# Fitting a minibinder to a MarR family regulator

This site on a MarR family transcriptional regulator from Methanogenium mixes aromatic and aliphatic side chains with many charged ones, mostly on helices. A binder has to cover the greasy surface without stripping water from charges that it cannot pair.

Target sequence: MRAEERDWQIYHIIAEKSEITVDEVCTMACTAKEVAEDSLERLQKYKLISRTGDTCAVKSIQEILIAAELERVMNDSPIYMENGVIKVHKESEDE

Starting minibinder, 63 residues: SSKIEIIMEFAKDLPPDVQEKVIEMAENGISLEEGRELLKKFDDEETAYRLMPILHLIMELNQ

The two are predicted to dock like this:
């Protein structure tokens, strides 16, 4: 099974349970813990899930939409963050 | 303000052929297996993982 196919199955398992432990993921996906951990690392890397201790949860659709909307506004706006400081970008003088 | 508008706002940065699939799935619904088959077709890892929450949203909204 390809990594993307397994990650899709695991993502859905987590989404259906709202919150789930790593051991529960292994049981429901019928996979070894090492394989499940690799899948969870990829899902976390791409910001699809959050992990707290031994528990996983999907990021809510609202969280994903808000982050995407914020990124779109930041790209169209002279506002950006540098070293934790919000700055205003002024070289966009009507190109 | 349809559910399809929300889905397409999220998908508008994807390739046009993917966007056509997203529209079709938003109208008809998608099974878990159909989502898995779609994700297999992408060589671009980032696109595949961008699609996962979109496909999940479609499945949720068609219930």
């Amino acid at each position: 099974m390809r990594a993307e196919e397994r990650d899709w199955q695991i993502y859905h398992i987590i989404a259906e349970k709202s919150e789930i432990t790593v051991d529960e993921v292994c049981t429901m996906a019928c996979t070894a813990k090492e394989v499940a951990e690799d899948s969870l690392e990829r899902l976390q890397k791409y910001k699809l899930i959050s992990r707290t201790g031994d528990t996983c949860a999907v990021k809510s659709i609202q969280e994903i939409l808000i982050a995407a909307e914020l990124e779109r506004v930041m790209n169209d706006s002279p506002i950006y963050m540098e070293n934790g400081v919000i700055k205003v970008h002024k070289e966009s003088e009507d190109e | 303000s349809s559910k399809i508008e929300i889905i397409m706002e999220f998908a508008k940065d994807l390739p046009p052929d993917v966007q056509e699939k997203v529209i079709e799935m938003a109208e008809n619904g998608i099974s878990l297996e159909e989502g898995r088959e779609l994700l297999k077709k992408f060589d671009d890892e980032e696109t595949a993982y961008r699609l996962m929450p979109i496909l999940h949203l479609i499945m949720e909204l068609n219930q």

None of these binders was made or assayed, so all structures and binding effects are predictions. Each mutant was built on the current lead and compared with it. Mutations are always in the binder, and target residues are labelled as such.

## 1. F10M/M52F

This pair was favored by the calculation over the starting design. On helix 4, M52 had rested against target D7, W8 and L48. F52 kept those partners and also reached target Y11 and L43, suggesting that a flat ring filled this largely hydrophobic patch more fully. On helix 1, M10 retained target I64 and L65 but gave up target A68. The comparison did not separate the mutations, and both were carried forward in the new lead.

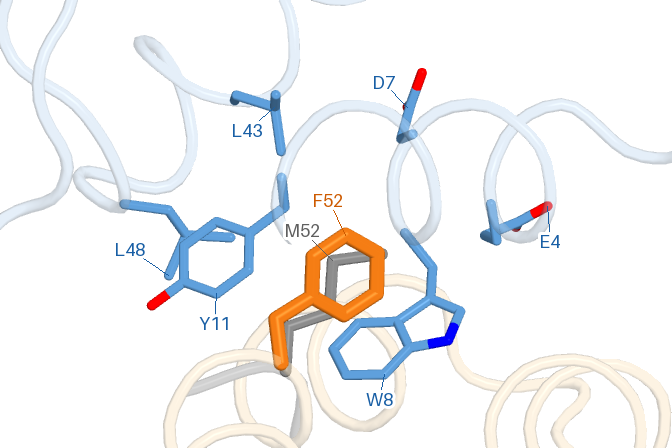
M52F, with the old side chain in gray, the new one in orange, and target E4, D7, W8, Y11, L43 and L48 in blue. Each close-up shows one of several predicted models, with close polar atoms joined by dashes; the discussion ignores those that don't recur across predictions.

## 2. F42V/F52M

Predicted binding was essentially unchanged, and the current lead stayed. Methionine at 52 lost target Y11 and L43 while picking up target E4. Loop residue 42 kept its backbone hydrogen bond to target R2, an interaction that evidently did not require a ring. New contacts elsewhere, including binder I6 with target L65, may have offset the losses.

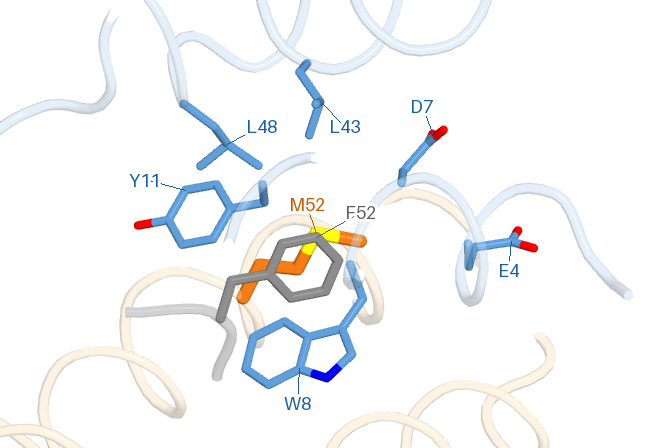
F52M beside target E4, D7, W8, Y11, L43 and L48.

## 3. F52W

The calculation strongly disfavored this mutant. F52 had fitted among target D7, W8, Y11, L43 and L48, but with tryptophan no reliable complex emerged. The larger indole was probably too bulky for that space, so aromatic character alone did not seem sufficient.

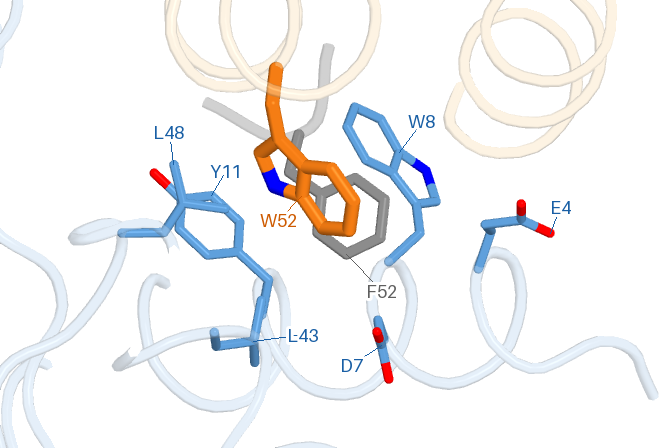
F52W with target D7, W8, Y11, L43 and L48 around it.

## 4. E46A/Y49G

This mutant was predicted to bind far more weakly. Both helix 4 residues had touched target Y46, and Y49 had also lain against target E4, L43 and L48 and hydrogen-bonded to target D7. The mutant could not be placed with confidence. Glycine removes the whole phenol and tends to destabilize helices, which makes Y49G the likelier cause, although E46A may have contributed.

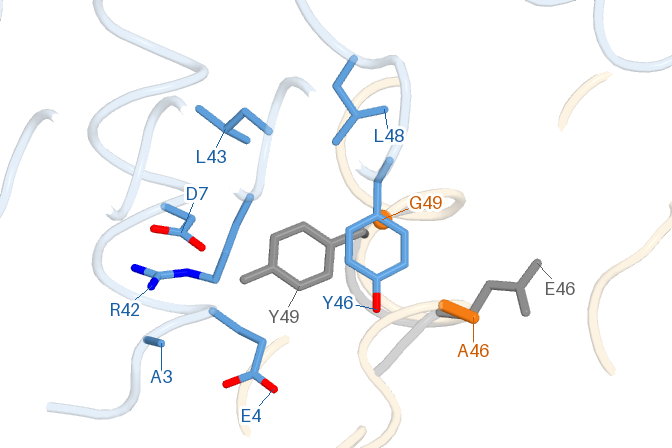
Y49G and E46A laid onto the earlier design's pose, near target E4, D7, L43, Y46 and L48.

## 5. L39A/F42H

Weaker binding was predicted for this pair. L39 on helix 3 had leaned on target W8, whereas alanine only grazed target E4 and W8. H42 made no lasting contact, and the backbone hydrogen bonds from binder positions 40 and 42 to target R2 disappeared. The salt bridge to target E5 passed from binder R36 to K40. Poorer cover of the tryptophan, a shifted loop, or both could explain the result.

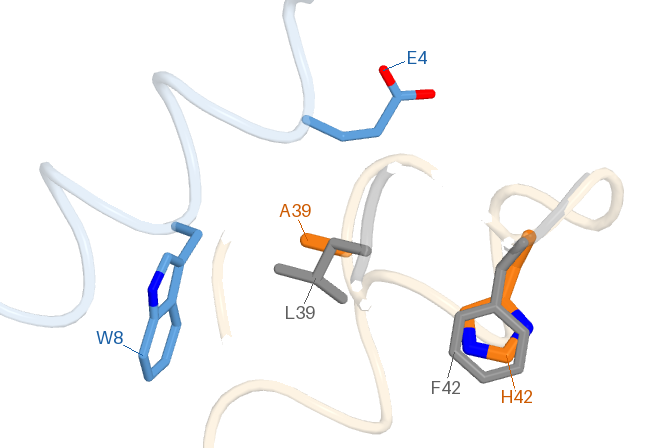
L39A and F42H shown with target E4 and W8.

## 6. L55M

L55M was predicted to bind more tightly and became the current lead. This helix 4 position contacted target W8 both before and after, and the only new contact was between binder R36 and target Q9. Flexible, unbranched methionine may have settled against the indole more comfortably than leucine, but the contacts alone did not establish a reason.

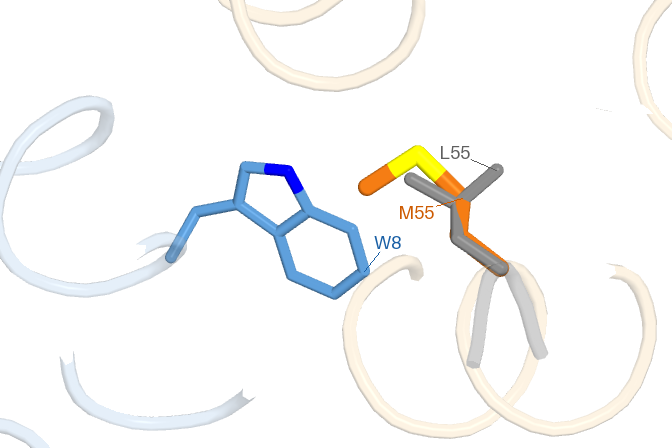
L55M next to target W8.

## 7. Y49V/F52W/M55F

The triple mutant was heavily disfavored by the calculation. It gave no trustworthy bound structure, so its contacts could not be read. Valine removed the ring at 49 and its means of hydrogen bonding to target D7, while phenylalanine replaced the methionine beside target W8. F52W had already been very damaging alone, so little could be learned about the other two mutations.

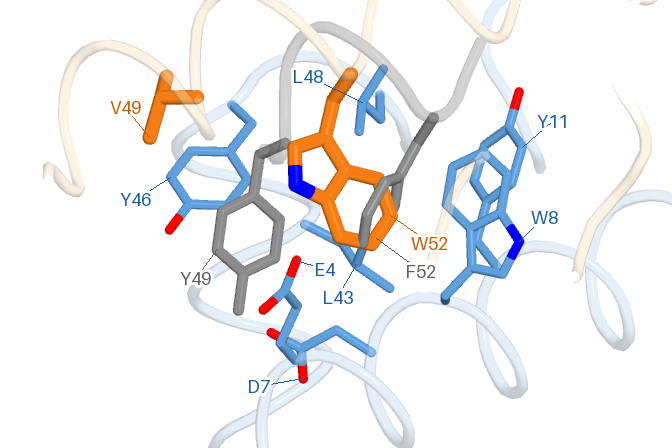
F52W and Y49V with target D7, W8, Y11, L43, Y46 and L48.

## 8. G35A/F52M

The prediction here was for weaker binding. On helix 3, the added methyl group at 35 turned a glancing approach to target W8 into real packing. M52 still reached target Y11 and added target E4, but lost target L43, and binder R36 let go of target Q9. Any benefit from alanine apparently failed to cover the loss of the ring, and the methyl may have had its own cost.

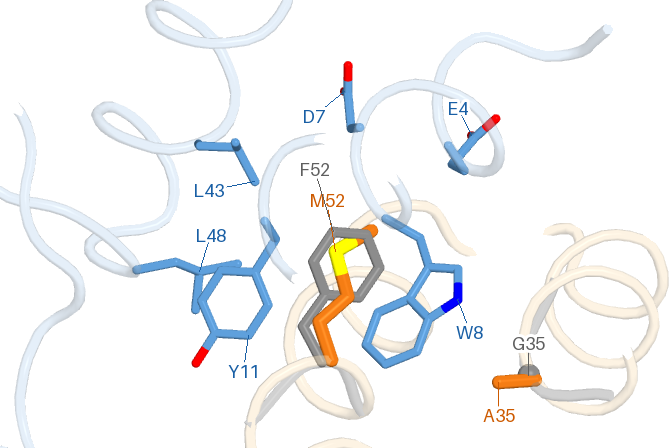
F52M and G35A among target E4, D7, W8, Y11, L43 and L48.

## 9. R36T/F52K

Predicted binding fell sharply, and no dependable complex was obtained. R36 on helix 3 had formed a salt bridge with target E5 and touched target M1 and Q9, while threonine is short and neutral. Lysine at 52 brought a charge to the position facing target W8, Y11, L43 and L48. Burying it would probably be costly even with target D7 nearby, though the two effects were not separated.

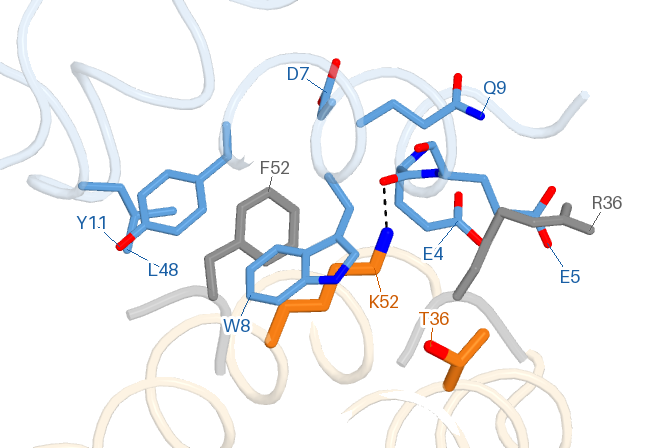
F52K and R36T alongside target E5, D7, W8, Q9, Y11 and L48.

## 10. E9K/F52G

This combination was disfavored by a wide margin in the calculation. E9 on helix 1 had touched target L65 while lying near the like-charged target E69, so lysine could in principle have relieved a repulsion. The binding mode was too uncertain to show whether it did. Glycine at 52 plausibly dominated by emptying the space that phenylalanine had filled and loosening helix 4.

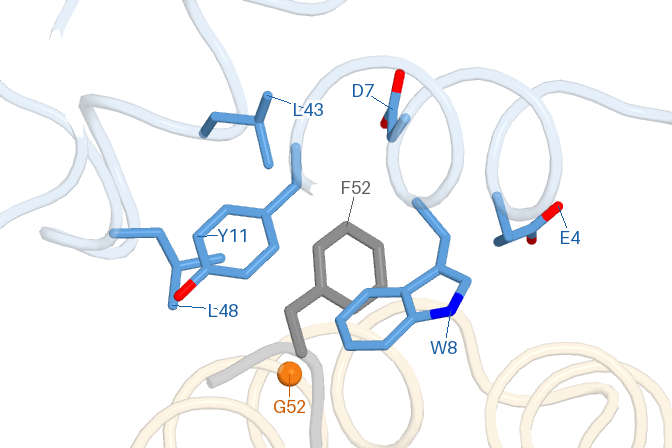
F52G in front of target D7, W8, Y11, L43 and L48.

## 11. F52M

On its own, F52M was predicted to bind more weakly. Methionine held target D7, W8 and L48 and added target E4, but lost target Y11 and L43. Neighboring binder P53 also parted from target I64. This isolated a preference for phenylalanine and supported a role for M52F in mutant 1. The neutral result of mutant 2, which had V42 and L55, suggested that the penalty depended on the surrounding sequence.

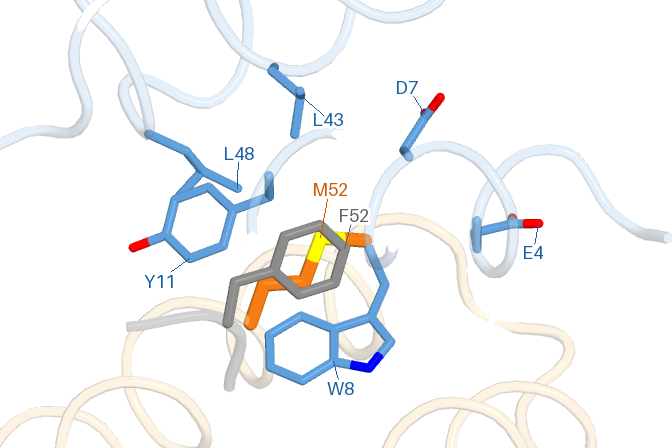
F52M viewed with target E4, D7, W8, Y11, L43 and L48.

## 12. R36S/F42T/N62H

The calculation favored this mutant, and all three mutations entered the current lead. S36 only brushed target E5, W8 and Q9, giving up arginine's salt bridge to target E5. T42 preserved the backbone hydrogen bond to target R2, and position 62 on helix 4 had no persistent target contact before or after. Elsewhere, binder E45 gained a salt bridge with target K45.

Exposed salt bridges often contribute little because water competes for both partners, which may be why the loss at 36 was tolerated. The contacts did not clearly explain the gain, and no single mutation could be credited.

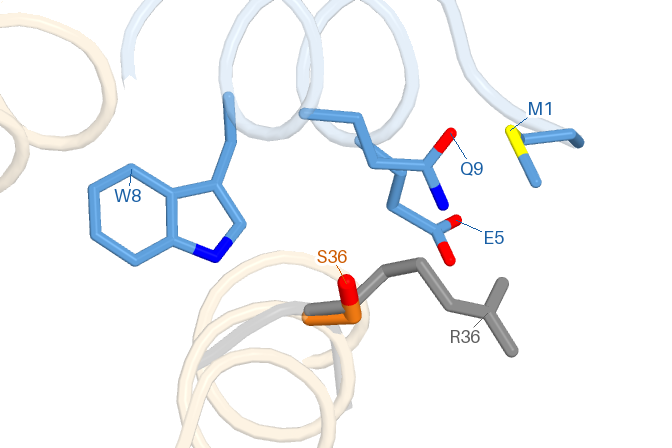
R36S near target M1, E5, W8 and Q9.

## 13. M59L

This mutation made no appreciable difference to predicted binding and was not kept. Near the end of helix 4, M59 had spanned target W8 and H12, while leucine touched only the tryptophan. Binder A48 also lost target E4. Keeping a hydrophobic group against target W8 may have been enough here.

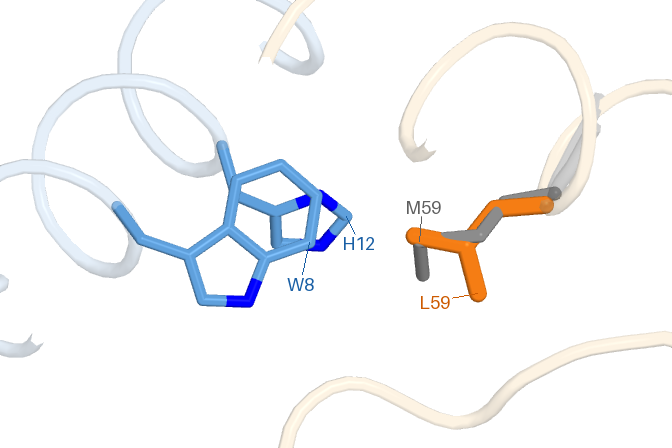
M59L beside target W8 and H12.

## 14. M55W

The calculation put M55W about level with the current lead, so methionine stayed. Both side chains lay against target W8. Binder M10 gained target I64 and binder L39 gained target E4, while binder A48 lost target E4 and the salt bridge to target K45 disappeared. These changes may have cancelled out. Unlike position 52, position 55 seemed to have room for an indole.

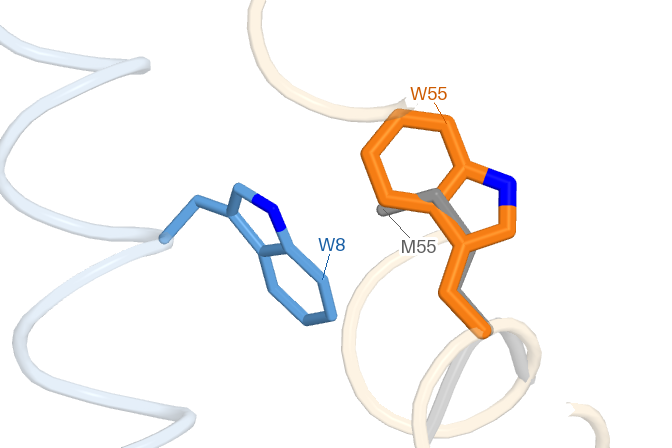
M55W shown with target W8.

## 15. K40R/E45F/F52Y

Much weaker binding was predicted, with no convincing placement on the target. K40 had contacted target E5 and made a backbone hydrogen bond to target R2. E45 had paired with target K45 and hydrogen-bonded to target Y46, neither of which a phenylalanine side chain can do. Tyrosine at 52 added a hydroxyl in what appeared to be a tight, mostly nonpolar space. Any of the three mutations could have contributed.

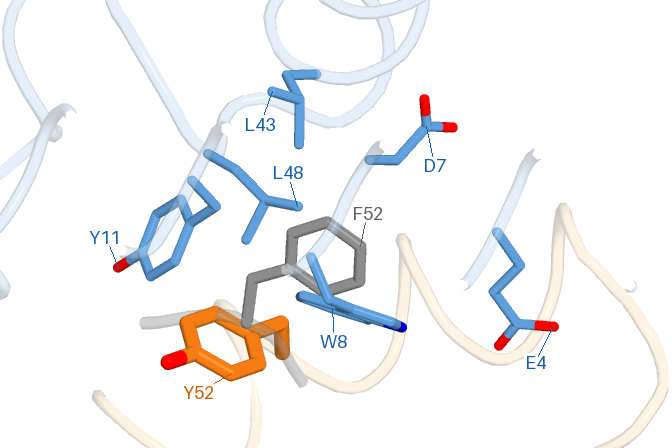
F52Y amid target D7, W8, Y11, L43 and L48.

## 16. K12S/Y49W

This pair was strongly disfavored by the calculation. W49 still touched target E4, D7, R42 and Y46, but lost tyrosine's hydrogen bond to target D7 and its packing with target L43 and L48. Nearby, binder E45 lost its salt bridge and binder E46 lost target Y46. On helix 1, S12 made no stable contact, removing a positive charge from beside target R72. That should be harmless electrostatically, so Y49W was the more probable cause, although it was not tried alone.

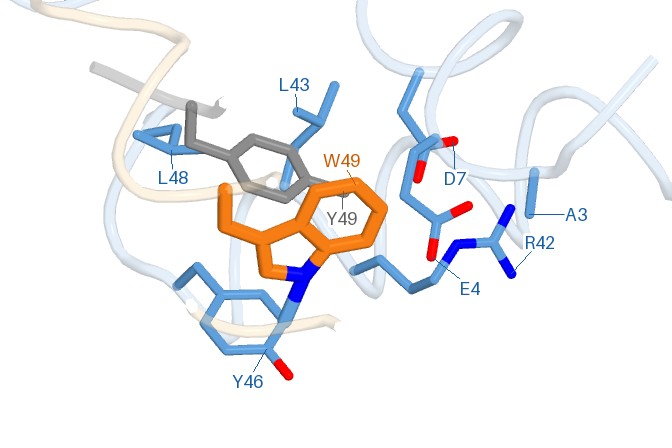
Y49W with target E4, D7, R42, L43, Y46 and L48.

## The final design and what this target wants

The best design was mutant 12, which carried F10M/R36S/F42T/M52F/L55M/N62H relative to the starting design and was predicted to bind far more tightly than it.

Final sequence: SSKIEIIMEMAKDLPPDVQEKVIEMAENGISLEEGSELLKKTDDEETAYRLFPIMHLIMELHQ

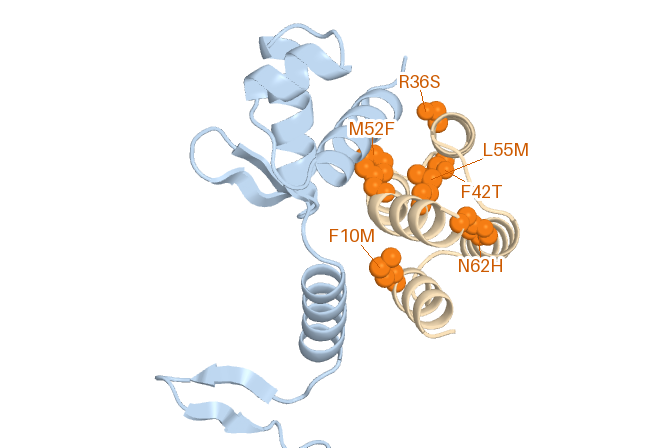
The whole final complex, with the target in pale blue, the binder in pale orange and the side chains that differ from the start as orange spheres.

The predictions favor an interface built on binder helix 4, with phenylalanine at 52 fitting among target W8, Y11, L43 and L48. They also point to tyrosine at 49, which combines packing with a hydrogen bond to target D7, although that position was only ever changed alongside others.

Around target W8, the favored designs place hydrophobic side chains at binder positions 32, 39, 55 and 59. Methionine is preferred to leucine at 55, with tryptophan about as good as methionine, and either methionine or leucine serves at 59. At the polar edge, the best model keeps backbone hydrogen bonds to target R2 and sets binder E45 against target K45 and Y46, while small polar residues are accepted at binder positions 36 and 42.

The calculations argue most directly against tryptophan at 52 and, less strongly, methionine. Combinations that put glycine, lysine or tyrosine at 52, replaced Y49, or trimmed L39 to alanine were also disfavored, so those changes are best avoided even though their separate costs remain unknown.